Researcher: The target is TATA-box binding protein (TBP) from Candidatus Micrarchaeota: MVKAKNPKKVSKSKPVAKESVKERGNSSLDNPKINIQNIVVSADLHATIDLYSLSKDVKAVDYEPEQFPGAIFRVPESKAIILFKNGKMICTGSKTEKEVKEVLDYVSKVVSKFVVSLN

The starting binder is a nanobody: QVQLQESGGGLVQAGGSLRLSCAASGNISNVIAYGWYRQAPGKERELVAGINIGGRAFYADSVKGRFTISRDNAKNTVYLQMNSLKPEDTAVYYCAVRAPIRYGPLTAKDYWGQGTQVTVSS

Predicted complex (target, then binder):
């Protein structure tokens, strides 16, 4: 009859590494390194953005509300930024928390001239 | 960190005018907008006026036509010119800067000054 497959082996490489309470030295030899490939985050500027003016003035931004209610930033490969009129945003493709914070800072700078209310 | 210092509050007769100033210093490179808020006793803090980095101003309905927000980029200073003051404008006025926070959740929030009292007598 059907033989159950090993109930493992569904996940591929490595589970989350554990705590680093140990001494210094080279830790990669003792544990598999966790390599984060993609962070999907949501963030909120708590502001109302004039997406139409934004897309008109910033070449890197597409906004076609009949097709999709968010503005889409054209960014370097593997990253995507979607910004909504109420200041909520989604960012994908970052690999570190530092990159995520940099994206939030970048979006804040780009949209700062297009804020029309504070929520 | 951002530091905000308000000034210009005081006692004024109804119909009079005051000009509030807010000097901003520290790390302001990511500011989304500046705002003036007010809080009267027993009431919630409310946005009075805001101005974005490009100079576009926006106002609460209760102050439109009487208050003007402006910004001096060279001094990193925001002003609130308050004309035709009414007793109901009596409140503590707070300057605020909306910017992404450095730690914790991924959000922007207001950084606040200490507030300055405005009292409008009838």
């Amino acid at each position: 009859m059907v033989k159950a497959k090993n109930p493992k082996k569904v996940s591929k490489s490595k589970p989350v590494a554990k705590e680093s309470v140990k001494e210094r030295g080279n830790s990669s030899l003792d544990n598999p390194k966790i390599n984060i490939q993609n962070i999907v985050v949501s963030a909120d500027l708590h502001a109302t953005i004039d997406l139409y003016s934004l897309s008109k003035d910033v070449k890197a931004v597409d906004y076609e509300p009949e097709q999709f209610p968010g503005a889409i930033f054209r960014v370097p490969e593997s990253k995507a930024i979607i910004l909504f009129k109420n200041g909520k945003m989604i960012c994908t493709g970052s690999k570190t928390e530092k990159e995520v914070k940099e994206v939030l800072d970048y979006v804040s700078k780009v949209v700062s001239k297009f804020v029309v209310s504070l929520n | 960190q951002v530091q905000l210092q308000e000034s210009g509050g005081g006692l004024v007769q109804a119909g009079g005018s005051l000009r509030l100033s807010c000097a901003a210093s520290g790390n302001i490179s990511n500011v989304i907008a500046y705002g003036w808020y007010r809080q009267a006793p027993g009431k919630e803090r409310e946005l009075v006026a805001g101005i974005n980095i490009g100079g576009r101003a926006f106002y609460a309905d209760s102050v439109k036509g009487r208050f003007t927000i402006s910004r001096d980029n060279a001094k990193n200073t925001v002003y609130l010119q308050m004309n035709s003051l009414k007793p109901e404008d009596t409140a503590v006025y707070y300057c605020a800067v909306r910017a992404p926070i450095r730690y914790g959740p991924l959000t922007a929030k207001d950084y606040w000054g200490q507030g300055t009292q405005v009292t409008v007598s009838s």

How does it sit?

Modeller: Every structure and binding effect here is a computed prediction, not a measurement. Numbering is sequential along each chain, without an antibody scheme. CDR3 pairs its backbone with target Asp44 and reaches the helix carrying target Lys101. CDR1 rests farther along that helix, while CDR2 covers target Ser112 through Leu118 and forms a salt bridge with target Asp50.

Researcher: What do Ser29Val and Ile32Tyr do in CDR1?

Modeller: Ser29 grazes target Lys109; Ile32 nestles against target Leu45, Ser108 and Val115. Predicted affinity falls sharply. Val29 has no lasting contact, and Tyr32 adds a hydrogen bond to target Leu45, but binder Ile53 loses its backbone bond to target Ser112. The larger ring may displace CDR2.

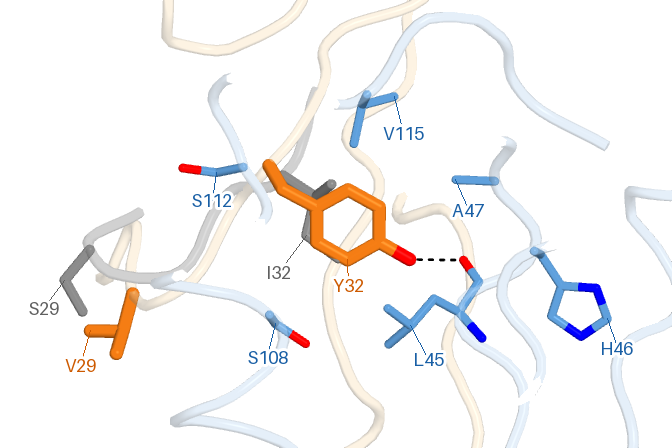
Ile32Tyr and Ser29Val with target Leu45, Ser112 and Val115; old side chains are gray, new ones orange and target residues blue. In every panel, a dashed line is a polar contact in that particular model; the description keeps to bonds found in a majority of the models.

Researcher: And Ala33Ile in CDR1, with Thr107Glu and Ala108Val in CDR3?

Modeller: Ala33 touches target Leu118, Thr107 hydrogen-bonds to target Asp44 and His46, and Ala108 pairs backbones with Asp44. Predicted binding is essentially unchanged, so the starting design stays. The binder sits differently, with Ile33 against target Val115, Val116 and Leu118 and the other two near target Met1. New packing may offset the lost bonds.

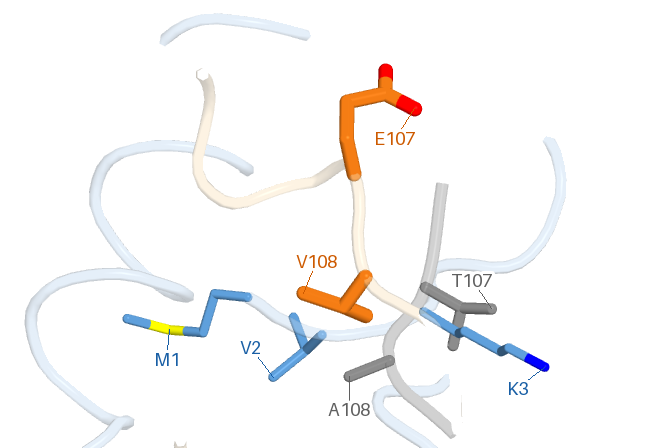
Ala108Val and Thr107Glu with target Met1, Val2 and Lys3.

Researcher: What about Pro100Leu and Ala108Val in CDR3?

Modeller: Pro100 rests on target Leu104 and Ser108, and Ala108 on target Leu45. This is expected to be a much weaker binder. No reliable placement emerges, so contacts cannot explain why.

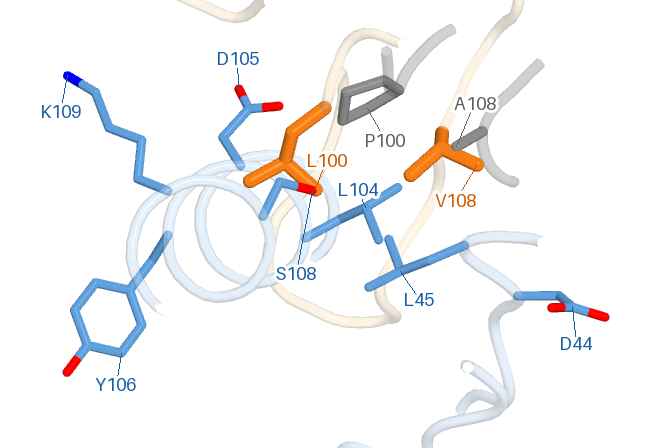
Pro100Leu and Ala108Val overlaid on the earlier pose, with target Leu45, Leu104 and Ser108.

Researcher: Asn30Asp in CDR1, with Tyr103Glu and Gly104Glu in CDR3?

Modeller: Asn30 hydrogen-bonds to target Asp105. Tyr103 brushes target Lys101, which bonds to Gly104's backbone. The step is predicted to destabilize the complex severely, leaving its geometry uncertain. The added negative charges may repel target Asp105.

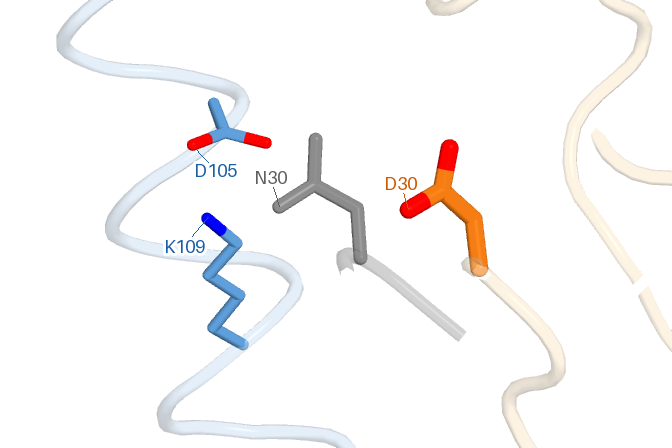
Asn30Asp with target Asp105 and Lys109.

Researcher: How about one edit per loop: Ile32Thr, Ile53Leu and Leu106Ile?

Modeller: Ile32 touches target Leu45, Ile53 meets target Ser112, and Leu106 lies against target Val41, Ala43, Val100 and Lys101. Predicted binding is far weaker, with no dependable pose. A polar threonine and altered branching might spoil the hydrophobic fit.

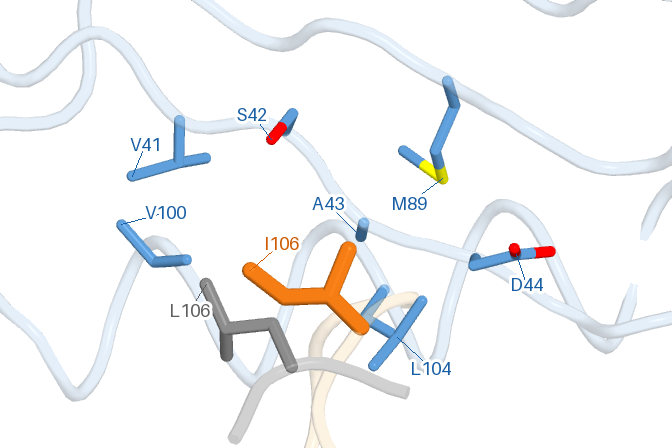
Leu106Ile overlaid on the earlier pose, with target Val41, Ala43 and Val100.

Researcher: And Ile53Thr alone?

Modeller: In CDR2, Ile53 leans on target Ser112, their backbones hydrogen-bonded. Predicted affinity rises, making this the best design so far. Thr53 keeps that bond and adds others to the serine's side chain and backbone. Threonine branches like isoleucine, but its hydroxyl probably suits this polar spot better.

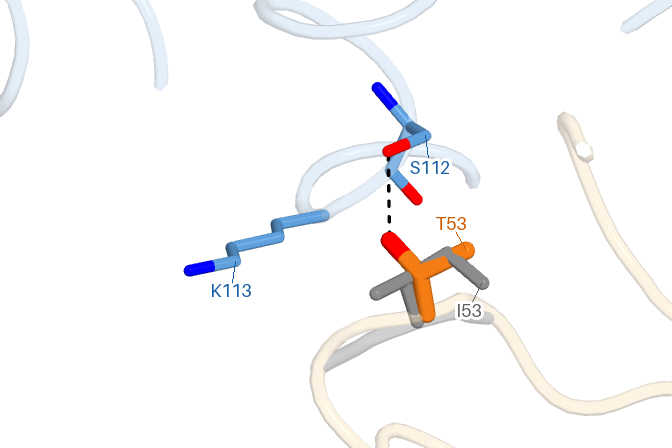
Ile53Thr with target Ser112 and Lys113.

Researcher: From there, Asn30Tyr, Asn52Ile and Ala108Arg?

Modeller: Asn30 bonds to target Asp105, CDR2's Asn52 to the backbone of target Lys113 and Val115, and Ala108 to target Asp44. Predicted binding is greatly reduced, and the binder has no clear position. Isoleucine cannot make asparagine's side-chain hydrogen bonds, which may contribute.

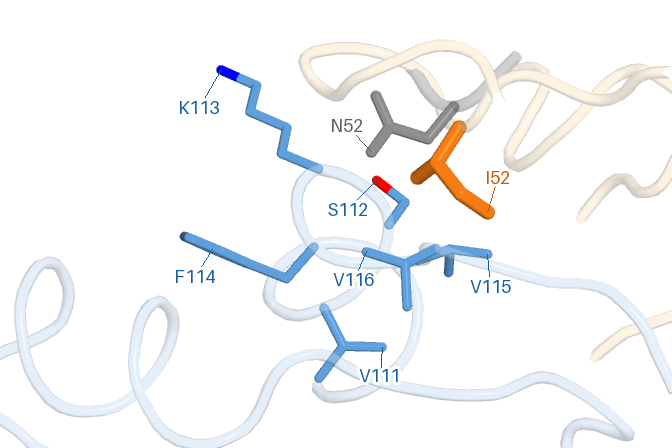
Asn52Ile overlaid on the earlier pose, with target Lys113 and Val115.

Researcher: What happens with Leu106Pro and Thr107Glu?

Modeller: Leu106 now touches target Val41, Val100 and Lys101, while Thr107 bonds to target Asp44 and His46. The pair is predicted to stabilize the complex, and both carry forward. Pro106 sits against target Val41 and Ala43 and pairs backbones with Asp44; Glu107 touches Asp44 and bonds to His46. Proline may stiffen the loop helpfully, though neither edit is isolated.

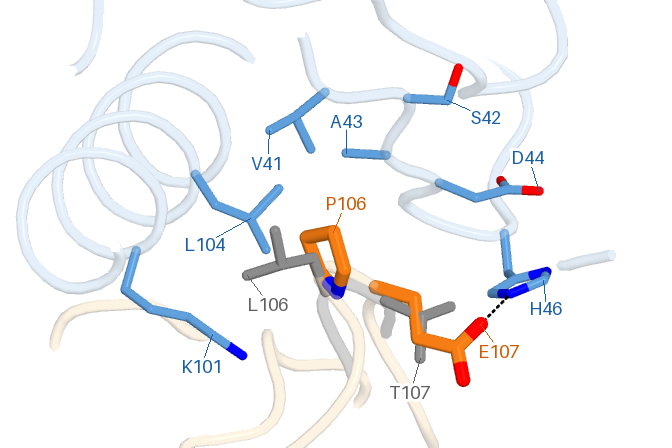
Leu106Pro and Thr107Glu with target Val41, Ala43, Asp44 and His46.

Researcher: Phe58Tyr in CDR2, with Arg102Tyr in CDR3?

Modeller: Phe58 lies along target Val115 through Leu118, and Arg102 skims target Lys101. Predicted binding is weaker. Tyr58 keeps the same partners and Tyr102 bonds to target Asp105, but binder Ile101, Gly104 and Pro105 lose their backbone bonds to target Lys101. That loss may outweigh the gain.

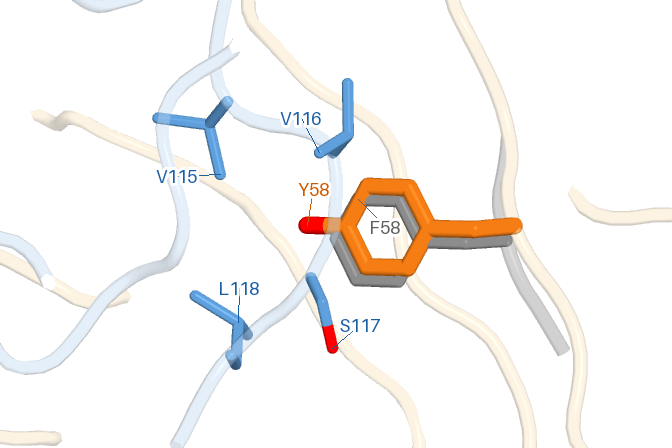
Phe58Tyr with target Val115 through Leu118.

Researcher: Within CDR3, Arg98Leu, Tyr103Ile and Pro106Thr?

Modeller: Arg98 bonds to target His46's backbone, Tyr103 grazes target Lys101, and Pro106 rests on target Val41 and Ala43. Predicted affinity falls steeply. The binder shifts, Leu98 lacks the hydrogen bond, and Ile103 and Thr106 make no lasting contact. CDR1 and CDR2 lose contacts too, suggesting that CDR3 helps position them.

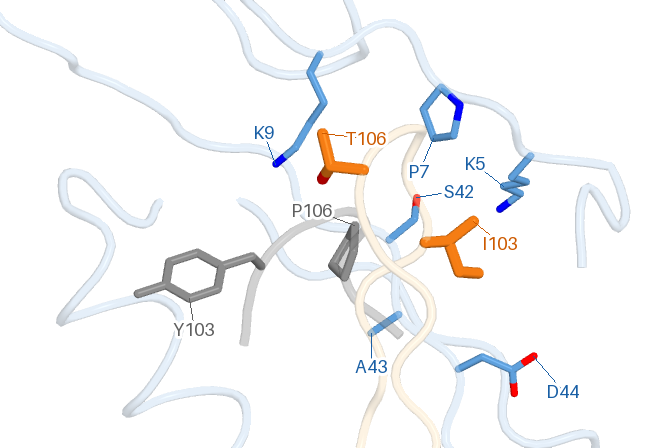
Pro106Thr and Tyr103Ile with target Lys5, Ser42, Ala43 and Asp44.

Researcher: What about Asn52Asp with Phe58Tyr?

Modeller: Asn52 bonds to the backbone of target Lys113 and Val115, while Phe58 covers the adjoining strand. The variant is expected to be a far weaker binder and cannot be placed reliably. Aspartate lacks the amide's hydrogen-bond donor, a plausible cause, though Tyr58 may share responsibility.

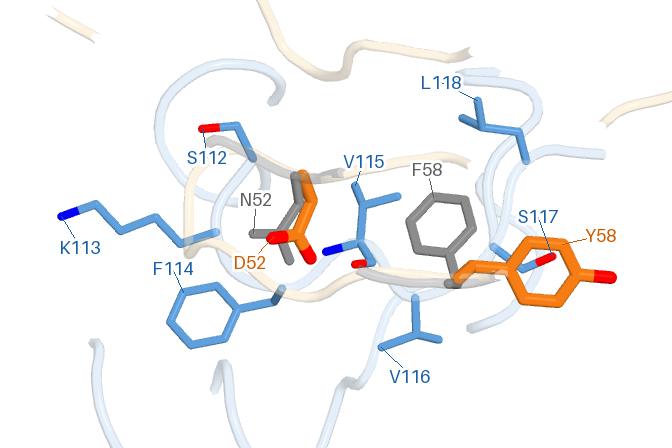
Asn52Asp and Phe58Tyr overlaid on the earlier pose, with target Ser112 through Leu118.

Researcher: Gly54Ser and Arg56Pro in CDR2, plus Pro105Arg in CDR3?

Modeller: Gly54 brushes target Ser112 and Lys113, Arg56 forms the salt bridge with target Asp50, and Pro105's backbone bonds to target Lys101. These edits are predicted to destabilize the complex greatly. The pose is unresolved, but proline cannot keep the salt bridge and might distort CDR2.

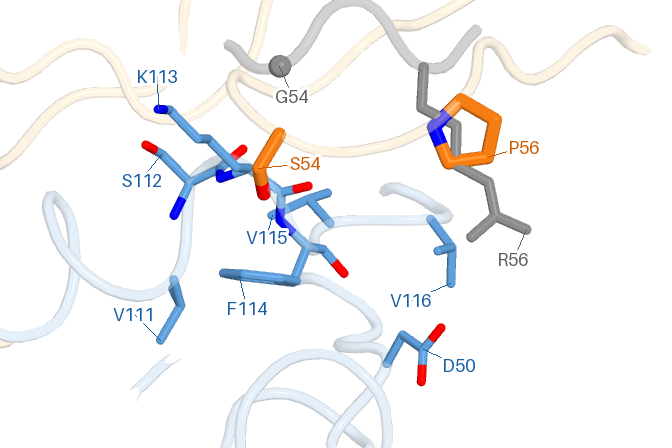
Arg56Pro and Gly54Ser overlaid on the earlier pose, with target Asp50, Ser112 and Val116.

Researcher: And Pro100Leu, Gly104Tyr and Ala108Val?

Modeller: Pro100 touches target Leu104 and Ser108, while Gly104 and Ala108 make backbone bonds to target Lys101 and Asp44, respectively. Predicted binding is improved, and all three join the best design so far. The pose shifts: Tyr104 lies against target Val41, Glu97 and Val100, and binder Tyr103 settles onto target Lys101 and Leu104, bonding to Asp105. Leu100 makes only glancing contact, and Val108 touches target Leu45.

Aromatic packing may repay the backbone bonds lost here. Pro100Leu and Ala108Val fared badly as a pair earlier, but the background has also changed, so Tyr104 cannot take sole credit.

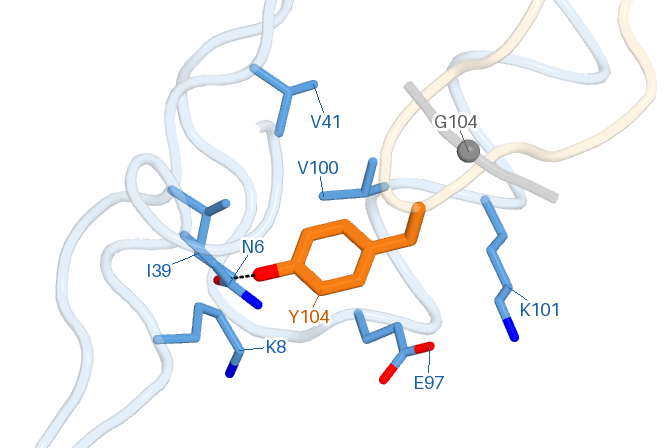
Gly104Tyr with target Val41, Glu97 and Val100.

Researcher: How do Arg56His, Phe58Lys and Pro106Leu fare?

Modeller: Arg56 pairs with target Asp50, Phe58 covers target Val115 through Leu118, and Pro106 meets target Val41, Ala43 and Leu104. Predicted binding is much weaker, without a trustworthy pose. Giving up both the salt bridge and the aromatic ring could explain it.

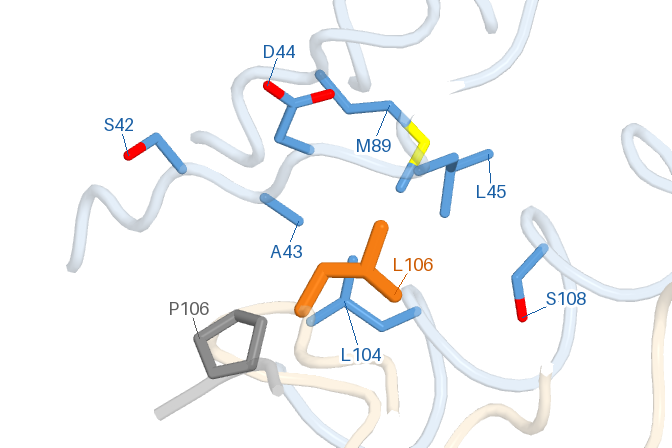
Pro106Leu overlaid on the earlier pose, with target Ala43, Asp44 and Leu104.

Researcher: Thr53Gln with Tyr103Arg?

Modeller: Thr53 hydrogen-bonds to target Ser112 and Lys113, and Tyr103 to target Asp105. Predicted binding is about unchanged, so neither edit is kept. Gln53 retains only the backbone pairing among those bonds. Arg103 forms a salt bridge with target Asp105 but approaches the positive target Lys101, so gains and losses may cancel.

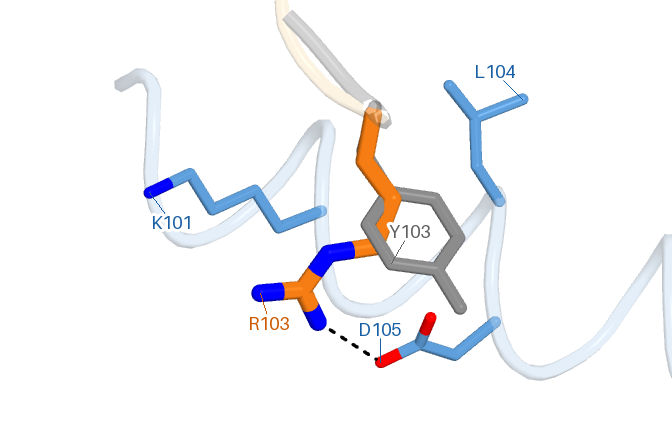
Tyr103Arg with target Lys101, Leu104 and Asp105.

Researcher: What does Asn52Tyr do alone?

Modeller: Asn52 still tucks against target Lys113 and Val115, bonding to their backbone. Predicted affinity falls drastically, and no convincing pose remains. Together with the steps containing isoleucine and aspartate here, this suggests that the site needs a compact amide able to donate hydrogen bonds.

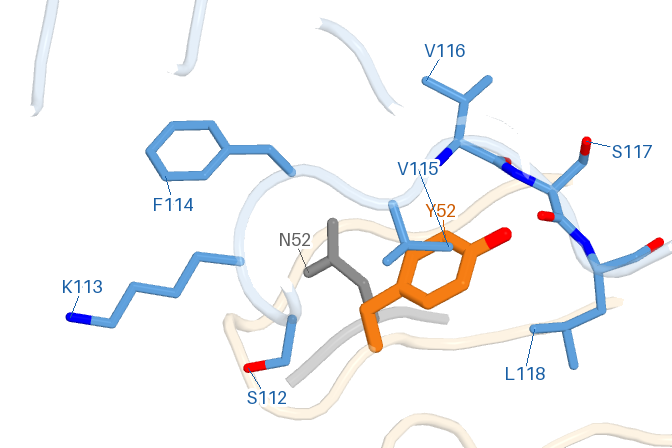
Asn52Tyr with target Lys113, Phe114 and Val115.

Researcher: And Asn30Asp, Ile32Phe and Gly54Asp?

Modeller: Asn30 now bonds to target Ser108, Ile32 touches target Leu45, and Gly54 skims target Ser112 and Lys113. Predicted binding is sharply reduced. In a shifted pose, Phe32 reaches target Ser112 and Asp54 meets target Lys113, but Asp30 sits near the negative target Asp105, and binder Thr53 loses bonds to the target backbone. Repulsion and crowding may both contribute.

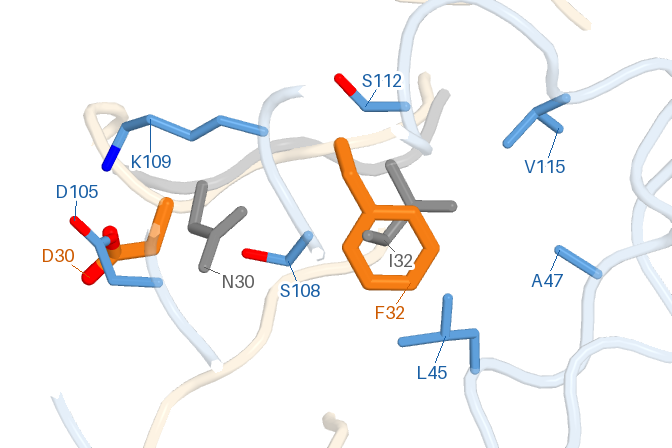
Ile32Phe and Asn30Asp with target Leu45, Asp105 and Ser112.

Researcher: Which design is best overall?

Modeller: The one carrying Ile53Thr, Pro100Leu, Gly104Tyr, Leu106Pro, Thr107Glu and Ala108Val. It is expected to be a much stronger binder than the starting design, and its interface is modelled with confidence: QVQLQESGGGLVQAGGSLRLSCAASGNISNVIAYGWYRQAPGKERELVAGINTGGRAFYADSVKGRFTISRDNAKNTVYLQMNSLKPEDTAVYYCAVRALIRYYPPEVKDYWGQGTQVTVSS

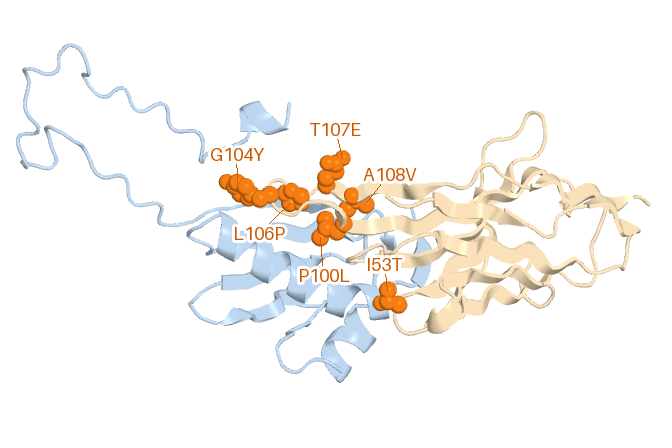
The final complex, with the target pale blue, the binder pale orange and side chains that differ from the start as orange spheres.

Researcher: What does this target want from a binder?

Modeller: In CDR2, the predictions favor small hydrogen-bonding side chains, Asn52 and Thr53, facing target Ser112, Lys113 and Val115. Single edits support those two; the rest is inferred from contacts and combined edits. Nearby, they favor positive Arg56 opposite target Asp50 and aromatic Phe58 along target Val115 through Leu118.

In CDR3, they favor Arg98 bonding to target His46's backbone, Tyr103 against the helix at target Lys101 and Asp105, and aromatic Tyr104 and compact Pro106 over the hydrophobic patch around target Val41.

They argue against replacing binder Asn52, swapping the aliphatic Ile32 for a bulky ring, giving up Arg56's salt bridge, or putting an acid at binder position 30, close to target Asp105.